Side-chain changes in a minibinder designed against an AlpA family transcriptional regulator

The target was a transcriptional regulator of the AlpA family from Lentibacter algarum, possibly a single domain of that protein.

Target sequence: MSKITYIALDKVLNRVDGSKSTIYAKMGEGLFPSSIKIGDRRVVWIEHEIDAMTRAYLSCPSQEELKAIVKTLETKRLEVEVSDVR

Starting minibinder sequence: SKEEERRRKRREKLRKEMKEELRKEQEENGVSDEIVEGAEAQFSSILESVGANFSSSFIPILAPILIALYEQQ

Modelled complex:
């Protein structure tokens, strides 16, 4: 398993070209991967999930297609976390 | 019904197209059979959620995404 890279909001916004309010609205709708809280004050995203979203946007996917991709990414992140704990 | 049969045939066609795309990726990038099988199974789950309206033009975009997800297992 390769190392998981986490990125903060500023890097997310550079890659998906949006605003903070837009990203959080999409997260609430299941159209963007959920962030992860680290400690009390840090909020990050998984880099490969953000990269997957930028690739998906190239094909102009439907909302249903986007929701399915996001669900897939979030489900797989949980499986990776279990694998990394020893 | 005829509409259910058309949707079933559409989903089967989409699964075949994804399988071909995943095998192409496997040959180009040296991906293991296990990863390809996992990506194919995940695509079947996505088709159950999206249905026959899934765009075939999204297959070349989705295939490398699924492979990358299973390589991180």
């Amino acid at each position: 398993m390769s190392k998981i890279t986490y990125i903060a909001l500023d890097k997310v916004l550079n890659r998906v070209d949006g605003s903070k309010s837009t990203i959080y609205a999409k997260m609430g709708e299941g159209l963007f991967p959920s962030s992860i809280k680290i400690g009390d004050r840090r909020v990050v995203w998984i880099e490969h999930e953000i990269d997957a979203m930028t690739r998906a946007y190239l094909s102009c996917p439907s909302q249903e297609e986007l929701k399915a991709i996001v669900k897939t990414l979030e489900t797989k992140r949980l499986e990776v976390e279990v694998s990394d704990v020893r | 019904s005829k509409e259910e049969e058309r949707r079933r045939k559409r989903r089967e066609k989409l699964r075949k197209e994804m399988k071909e795309e995943l095998r192409k990726e496997q040959e180009e990038n040296g991906v293991s059979d296990e990863i390809v099988e996992g990506a194919e199974a995940q695509f079947s789950s996505i088709l159950e959620s999206v249905g026959a309206n899934f765009s075939s033009s999204f297959i070349p975009i989705l295939a490398p995404i699924l492979i990358a997800l299973y390589e991180q297992q």

All structures and binding outcomes described here were predicted by computation, and none came from an assay.

The first mutant changed binder alanine 52 to valine. Following this change, predicted binding was essentially unaltered. Residue 52 lay in a loop, and neither the starting design nor the mutant could be placed reliably on the target, so the larger side chain could not be assigned any contact. The starting design remained the running best.

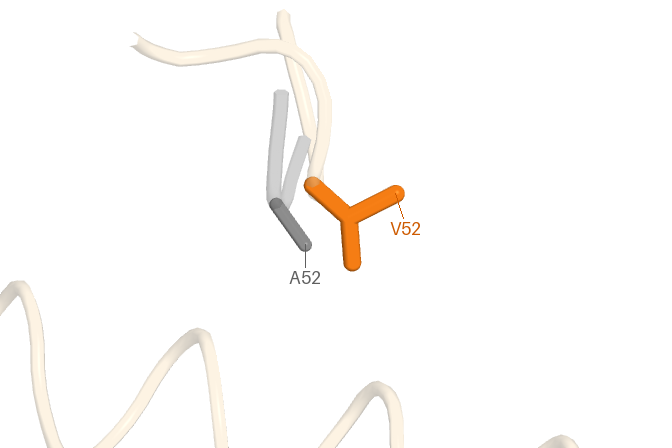
Binder alanine 52 to valine, with the old side chain in gray and the new one in orange; target residues are blue in these close-ups, but none is near enough to appear here. Dashes in these pictures mark polar contacts in a single prediction; the text follows the consensus of the predictions, so the two can differ.

For binder isoleucine 46 to tryptophan, in helix 2, the predicted binding outlook was negative. A bulky indole may have been harder to accommodate than the compact isoleucine, but with the binding mode uncertain for both sequences, no specific clash could be identified. Ile46 was kept.

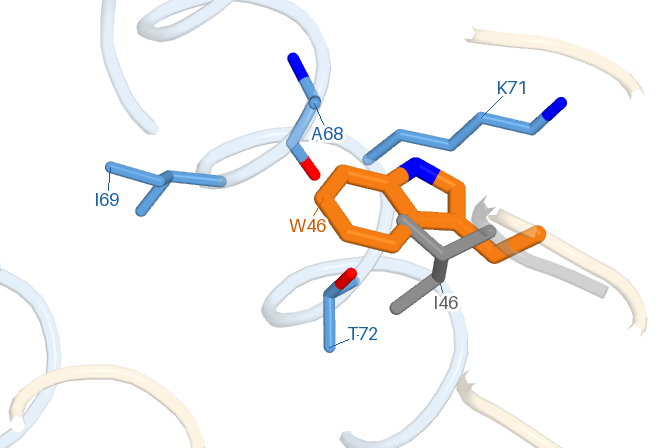
Binder isoleucine 46 to tryptophan, with the old binder superposed on the new pose, beside target Ala68, Ile69, Lys71 and Thr72.

The model indicated that changing binder lysine 13 to glutamate left binding about where it had been. This charge reversal in helix 1 did not resolve how the binder sat on the target, and it was not carried forward.

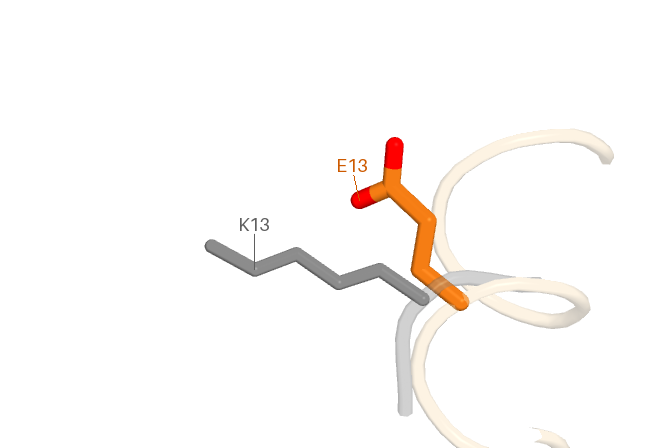
Binder lysine 13 to glutamate, with no target residue close enough to be drawn.

When binder glutamate 71 to leucine was introduced, the predicted verdict was an improvement. The binder now adopted a defined position on the target, although Leu71 itself, in helix 3, made no persistent contact with it. The benefit was therefore probably indirect: leucine favors helices, and removing a negative charge may also have helped this segment settle. The mutant became the running best.

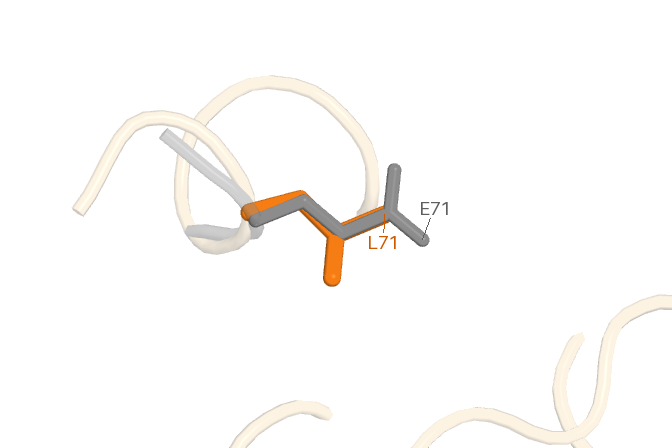
Binder glutamate 71 to leucine, with no target residue within drawing range.

After binder glutamine 42 was changed to methionine, predicted binding was reduced. In the running best, Gln42 in helix 2 both lay against target Thr72 and formed a hydrogen bond with it, whereas the mutant had no dependable binding mode. Methionine has a similar reach but lacks the amide group, which suggested that the polar contact helped to locate the helix. Gln42 was retained.

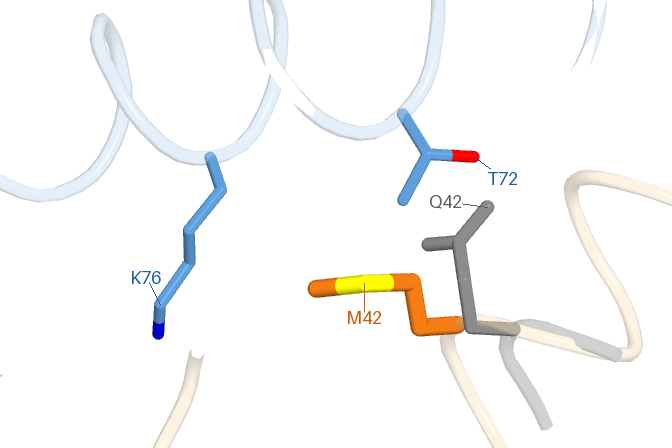
Binder glutamine 42 to methionine, near target Thr72 and Lys76.

The next mutant combined two changes in binder helix 2, glutamine 42 to leucine and serine 49 to glutamate, and its predicted outlook was unfavorable. Its placement on the target was again uncertain. Leucine could not reproduce the hydrogen bond from Gln42 to target Thr72, while glutamate added a charge where Ser49 had made no lasting contact. Their separate effects were unknown, and neither was kept.

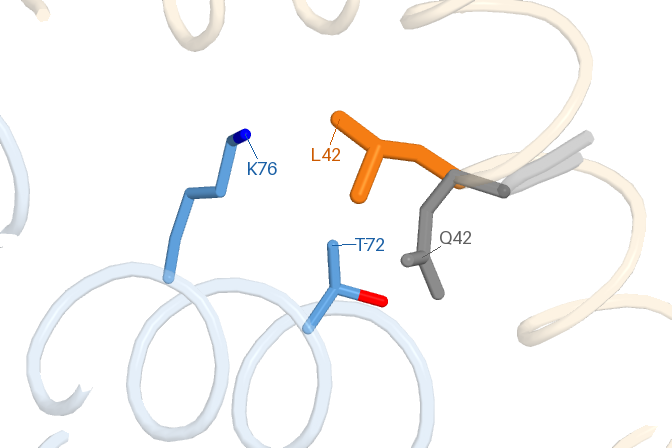
Binder glutamine 42 to leucine, shown with target Thr72 and Lys76.

According to the model, binder glutamine 42 to phenylalanine, together with phenylalanine 58 to leucine, weakened the interface. Phe58, in helix 3, had rested against target Ala56, Pro61 and Glu65, and the mutant could no longer be positioned with confidence. A smaller leucine may have covered that patch less well, but the amide that bonded to target Thr72 was removed at the same time, so either change could have been responsible. The running best was unchanged.

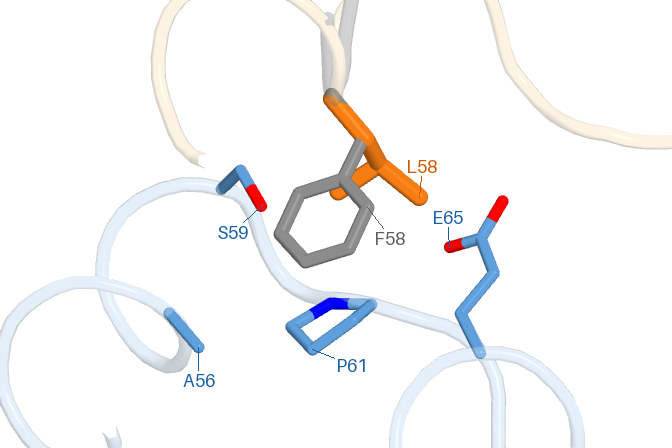
Binder phenylalanine 58 to leucine, with the mutant superposed on the earlier design's pose, among target Ala56, Ser59, Pro61 and Glu65.

With binder serine 49 to glutamine and glutamine 72 to methionine introduced together, the computed verdict was an improvement. Gln49 reached from helix 2 to target Ala68, giving a contact that the short serine had lacked. Met72, in helix 3, lay against target His48 as the glutamine had done. Elsewhere, binder Ile61 gained packing with target Ser59, and binder Ile65 with target Ala56, suggesting that helix 3 had seated more closely. Neither change could be credited alone, and both entered the running best.

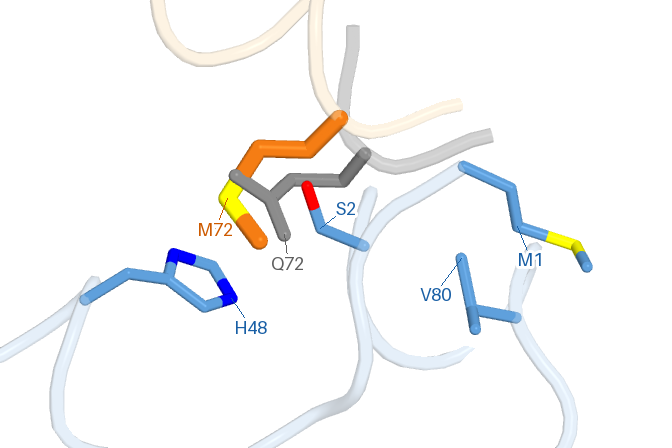
Binder glutamine 72 to methionine, with target Met1, Ser2, His48 and Val80.

Following the paired changes of binder serine 55 to arginine and leucine 69 to glutamine, predicted binding was greatly reduced. Ser55, in a loop, had formed a hydrogen bond to target Glu65 through its backbone, and Leu69, in helix 3, had packed against target Leu73 and Lys76. No reliable binding mode remained. A polar glutamine was plausibly a poor partner for a leucine and the hydrocarbon stem of a lysine, and arginine may have disturbed the loop, but the two effects could not be separated. Both changes were discarded.

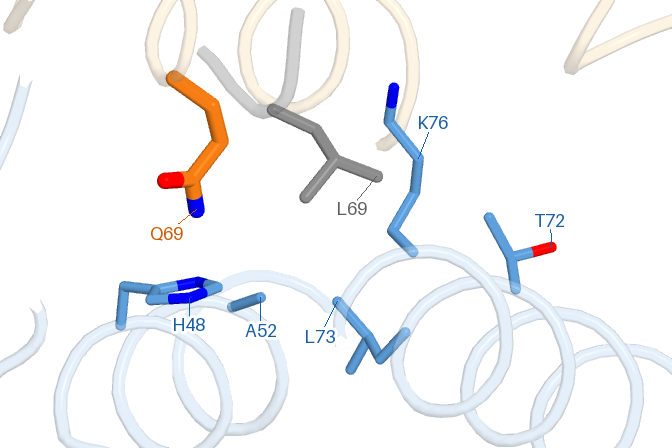
Binder leucine 69 to glutamine, with the mutant superposed on the earlier design's pose, near target His48, Ala52, Thr72, Leu73 and Lys76.

The predicted outlook for binder isoleucine 61 to leucine was strongly negative. Ile61 had contacted target Ser59 from helix 3, and with leucine the arrangement of the complex became uncertain. The two side chains have the same size and similar hydrophobicity but branch at different carbons, so the result suggested a requirement for shape. Ile61 stayed.

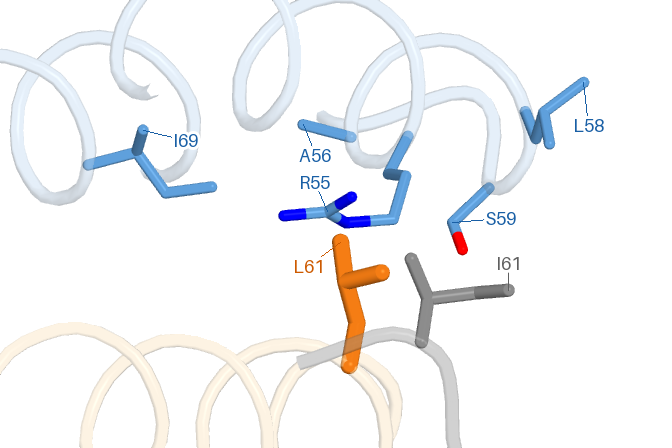
Binder isoleucine 61 to leucine, beside target Arg55, Ala56, Leu58, Ser59 and Ile69.

Binder alanine 52 to valine, now made in the current running best, left the modelled interface about as strong as before. Neither side chain touched the target consistently from this loop position, so the extra methyl groups apparently had nothing to engage. The change was not adopted.

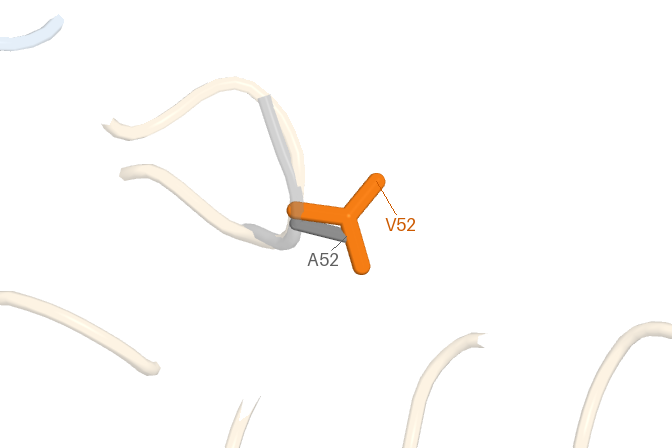
Binder alanine 52 to valine, with no target residue near enough to be shown.

When binder arginine 23 to lysine was introduced, the predicted verdict was no appreciable change. The exchange preserved a positive charge at a helix 1 position that had no regular contact with the target. The contacts of binder Ile61 with target Ser59 and binder Ile65 with target Ala56 disappeared without an evident cost, a caution against reading too much into any one modelled contact. Arg23 was kept.

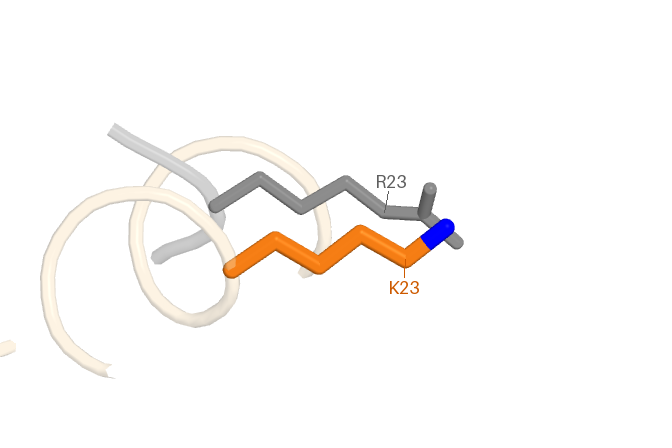
Binder arginine 23 to lysine, with no target residue close enough to appear.

Following the change of binder proline 64 to serine, predicted binding was greatly enhanced. Both residues only grazed target Arg55, so their direct contacts did not explain the difference. Position 64 lay within helix 3, where proline restricts the backbone and lacks the amide hydrogen needed for regular helical bonding. Its removal may have let the helix present the neighboring binder residues Ile61 and Ile65 more favorably. This mutant became the running best.

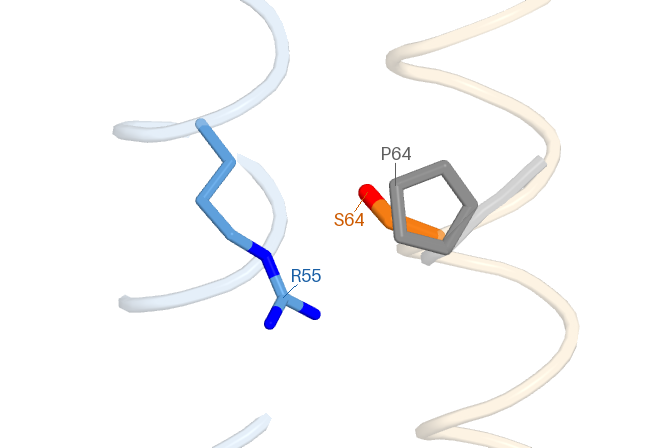
Binder proline 64 to serine, next to target Arg55.

In this Ser64 background, the computed outlook for binder alanine 52 to valine was negative. The loop residue still formed no stable contact in either form, but binder Met72 lost its packing against target Ser2. The local contacts offered no explanation for that distant effect. Having been neutral in earlier backgrounds, valine was unfavorable here, and Ala52 was retained.

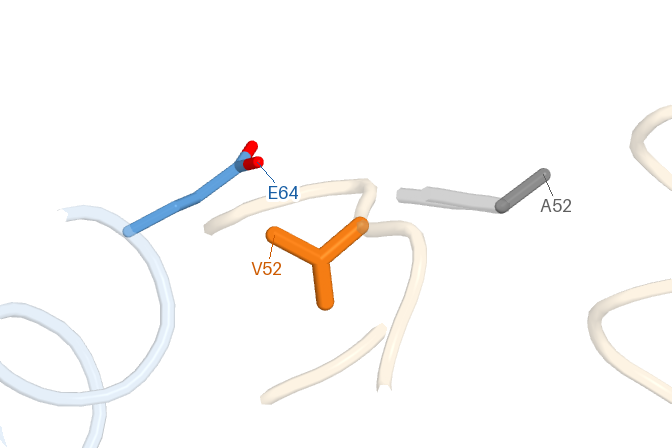
Binder alanine 52 to valine, with the old binder superposed on the new pose, near target Glu64.

The model indicated that binder glutamine 42 to methionine, also made in the Ser64 background, weakened the interface severely. This time the mutant kept a defined position, in which Met42 lay against target Thr72 and Lys76 but lacked the hydrogen bond to Thr72. The added packing evidently did not compensate. This supported the inference that the polar amide mattered, in keeping with the earlier mutants bearing methionine, leucine or phenylalanine at this position. Gln42 was again retained.

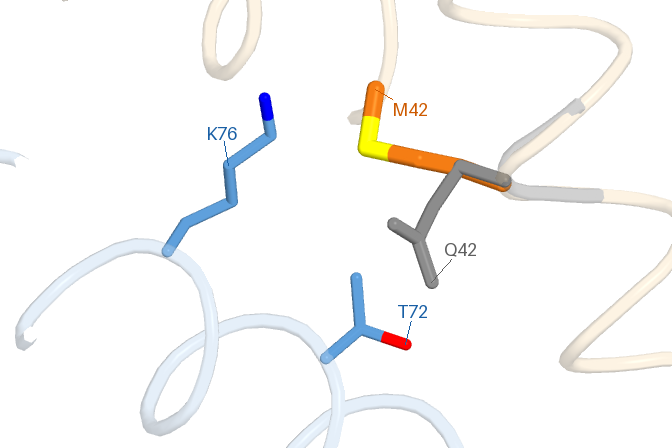
Binder glutamine 42 to methionine, alongside target Thr72 and Lys76.

When binder isoleucine 61 to leucine was introduced into the same running best, the predicted verdict was severe impairment. Ile61 had packed against target Arg55 and Ser59, whereas Leu61 kept Ser59 and exchanged Arg55 for Ala56. Binder Met72 also gained a backbone hydrogen bond to target Ser2, which did not offset the loss. With leucine strongly disfavored in both backgrounds, the branch near the backbone of isoleucine appeared to suit this surface better. The change was rejected.

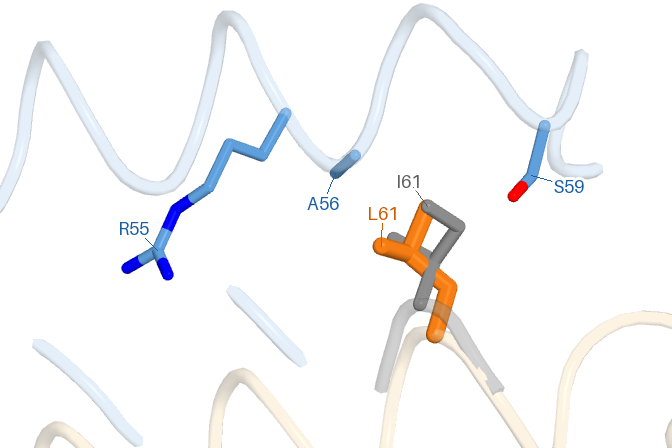
Binder isoleucine 61 to leucine, with target Arg55, Ala56 and Ser59.

After binder methionine 72 was changed to arginine, predicted binding was enhanced. Met72 had packed against target Ser2 and His48. Arg72 preserved both contacts and added hydrogen bonds to target His48 and to the backbone of target Lys3. Arginine combines a long hydrocarbon stem with a tip rich in hydrogen-bond donors, which probably allowed it to fill the same space while satisfying nearby polar groups. The mutant became the running best.

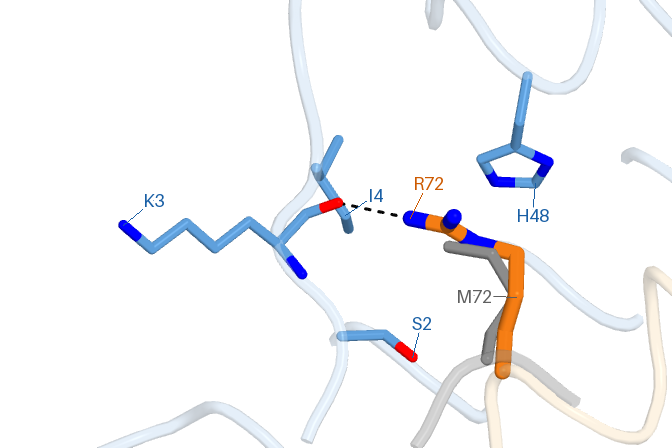
Binder methionine 72 to arginine, among target Ser2, Lys3, Ile4 and His48.

For binder leucine 69 to isoleucine, the predicted outlook was strongly negative. Ile69 touched the same target residues as Leu69, namely Leu73 and Lys76, and binder Tyr70 even gained a hydrogen bond to target Lys76, so the contacts did not account for the decline. Isoleucine may have fitted less closely or been less favorable for helix 3. Leu69 was retained.

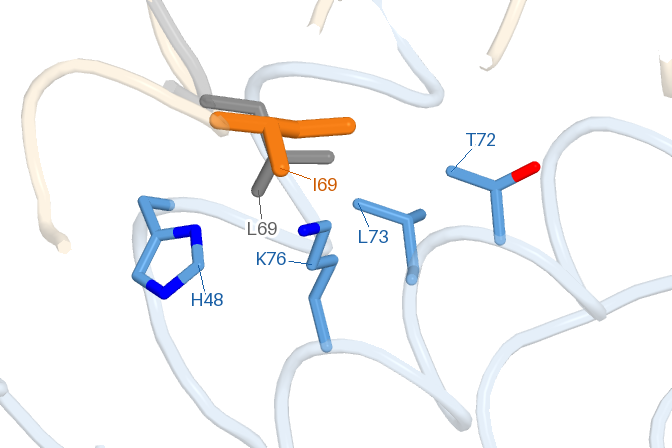
Binder leucine 69 to isoleucine, near target His48, Thr72, Leu73 and Lys76.

The best design overall was therefore the Arg72 mutant. It differed from the starting binder by serine 49 to glutamine, proline 64 to serine, glutamate 71 to leucine and glutamine 72 to arginine, the last by way of methionine. It was predicted to bind far better than the starting design, with a confidently modelled interface.

Final minibinder sequence: SKEEERRRKRREKLRKEMKEELRKEQEENGVSDEIVEGAEAQFSSILEQVGANFSSSFIPILASILIALYLRQ

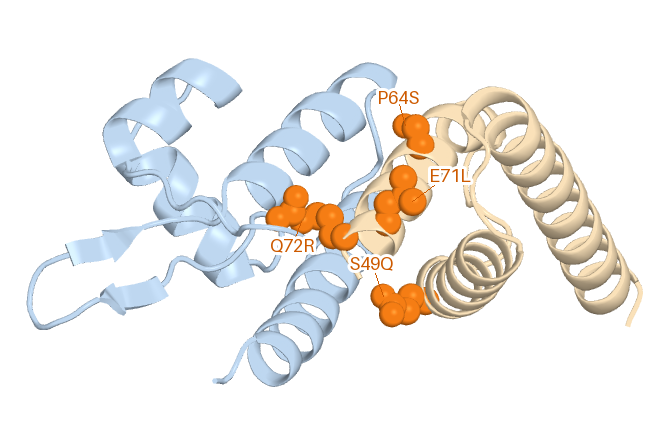
The whole final complex, with the target in pale blue, the binder in pale orange and the side chains that differ from the start as orange spheres.

Taken together, the predictions favored a binder whose helix 3 laid nonpolar side chains along the target. Binder Phe58 covered target Ala56, Ser59, Pro61, Glu65 and Ile69, and binder Ile61 met target Arg55, Leu58 and Ser59. Binder Leu62 contacted target Ile69, and binder Ile65 contacted target Ala52, Arg55 and Ala56. Farther along, binder Leu69 rested on target Leu73 and Lys76, with binder Tyr70 also against Lys76. In helix 2, binder Ile46 and Gln49 packed against target Ala68 and binder Val50 against target Glu64 and Glu65, while binder Phe54 in the loop also touched Glu65. Several of these positions were never varied alone, so their preferences remained open.

Around this packing, the predictions favored well-placed hydrogen bonds: a glutamine at binder position 42 for target Thr72, and an arginine at binder position 72 for target His48 and the Lys3 backbone. Backbone hydrogen bonds also linked binder Ser55 to target Glu65 and binder Ser64 to target Arg55. Away from close packing, serine was preferred to proline at binder position 64 and leucine to glutamate at 71, while the changes tried at 13, 23 and 52 brought no gain. The predictions argued against a nonpolar residue at binder position 42, tryptophan at 46 and proline at 64, and against treating leucine and isoleucine as interchangeable, since they favored isoleucine at 61 and leucine at 69.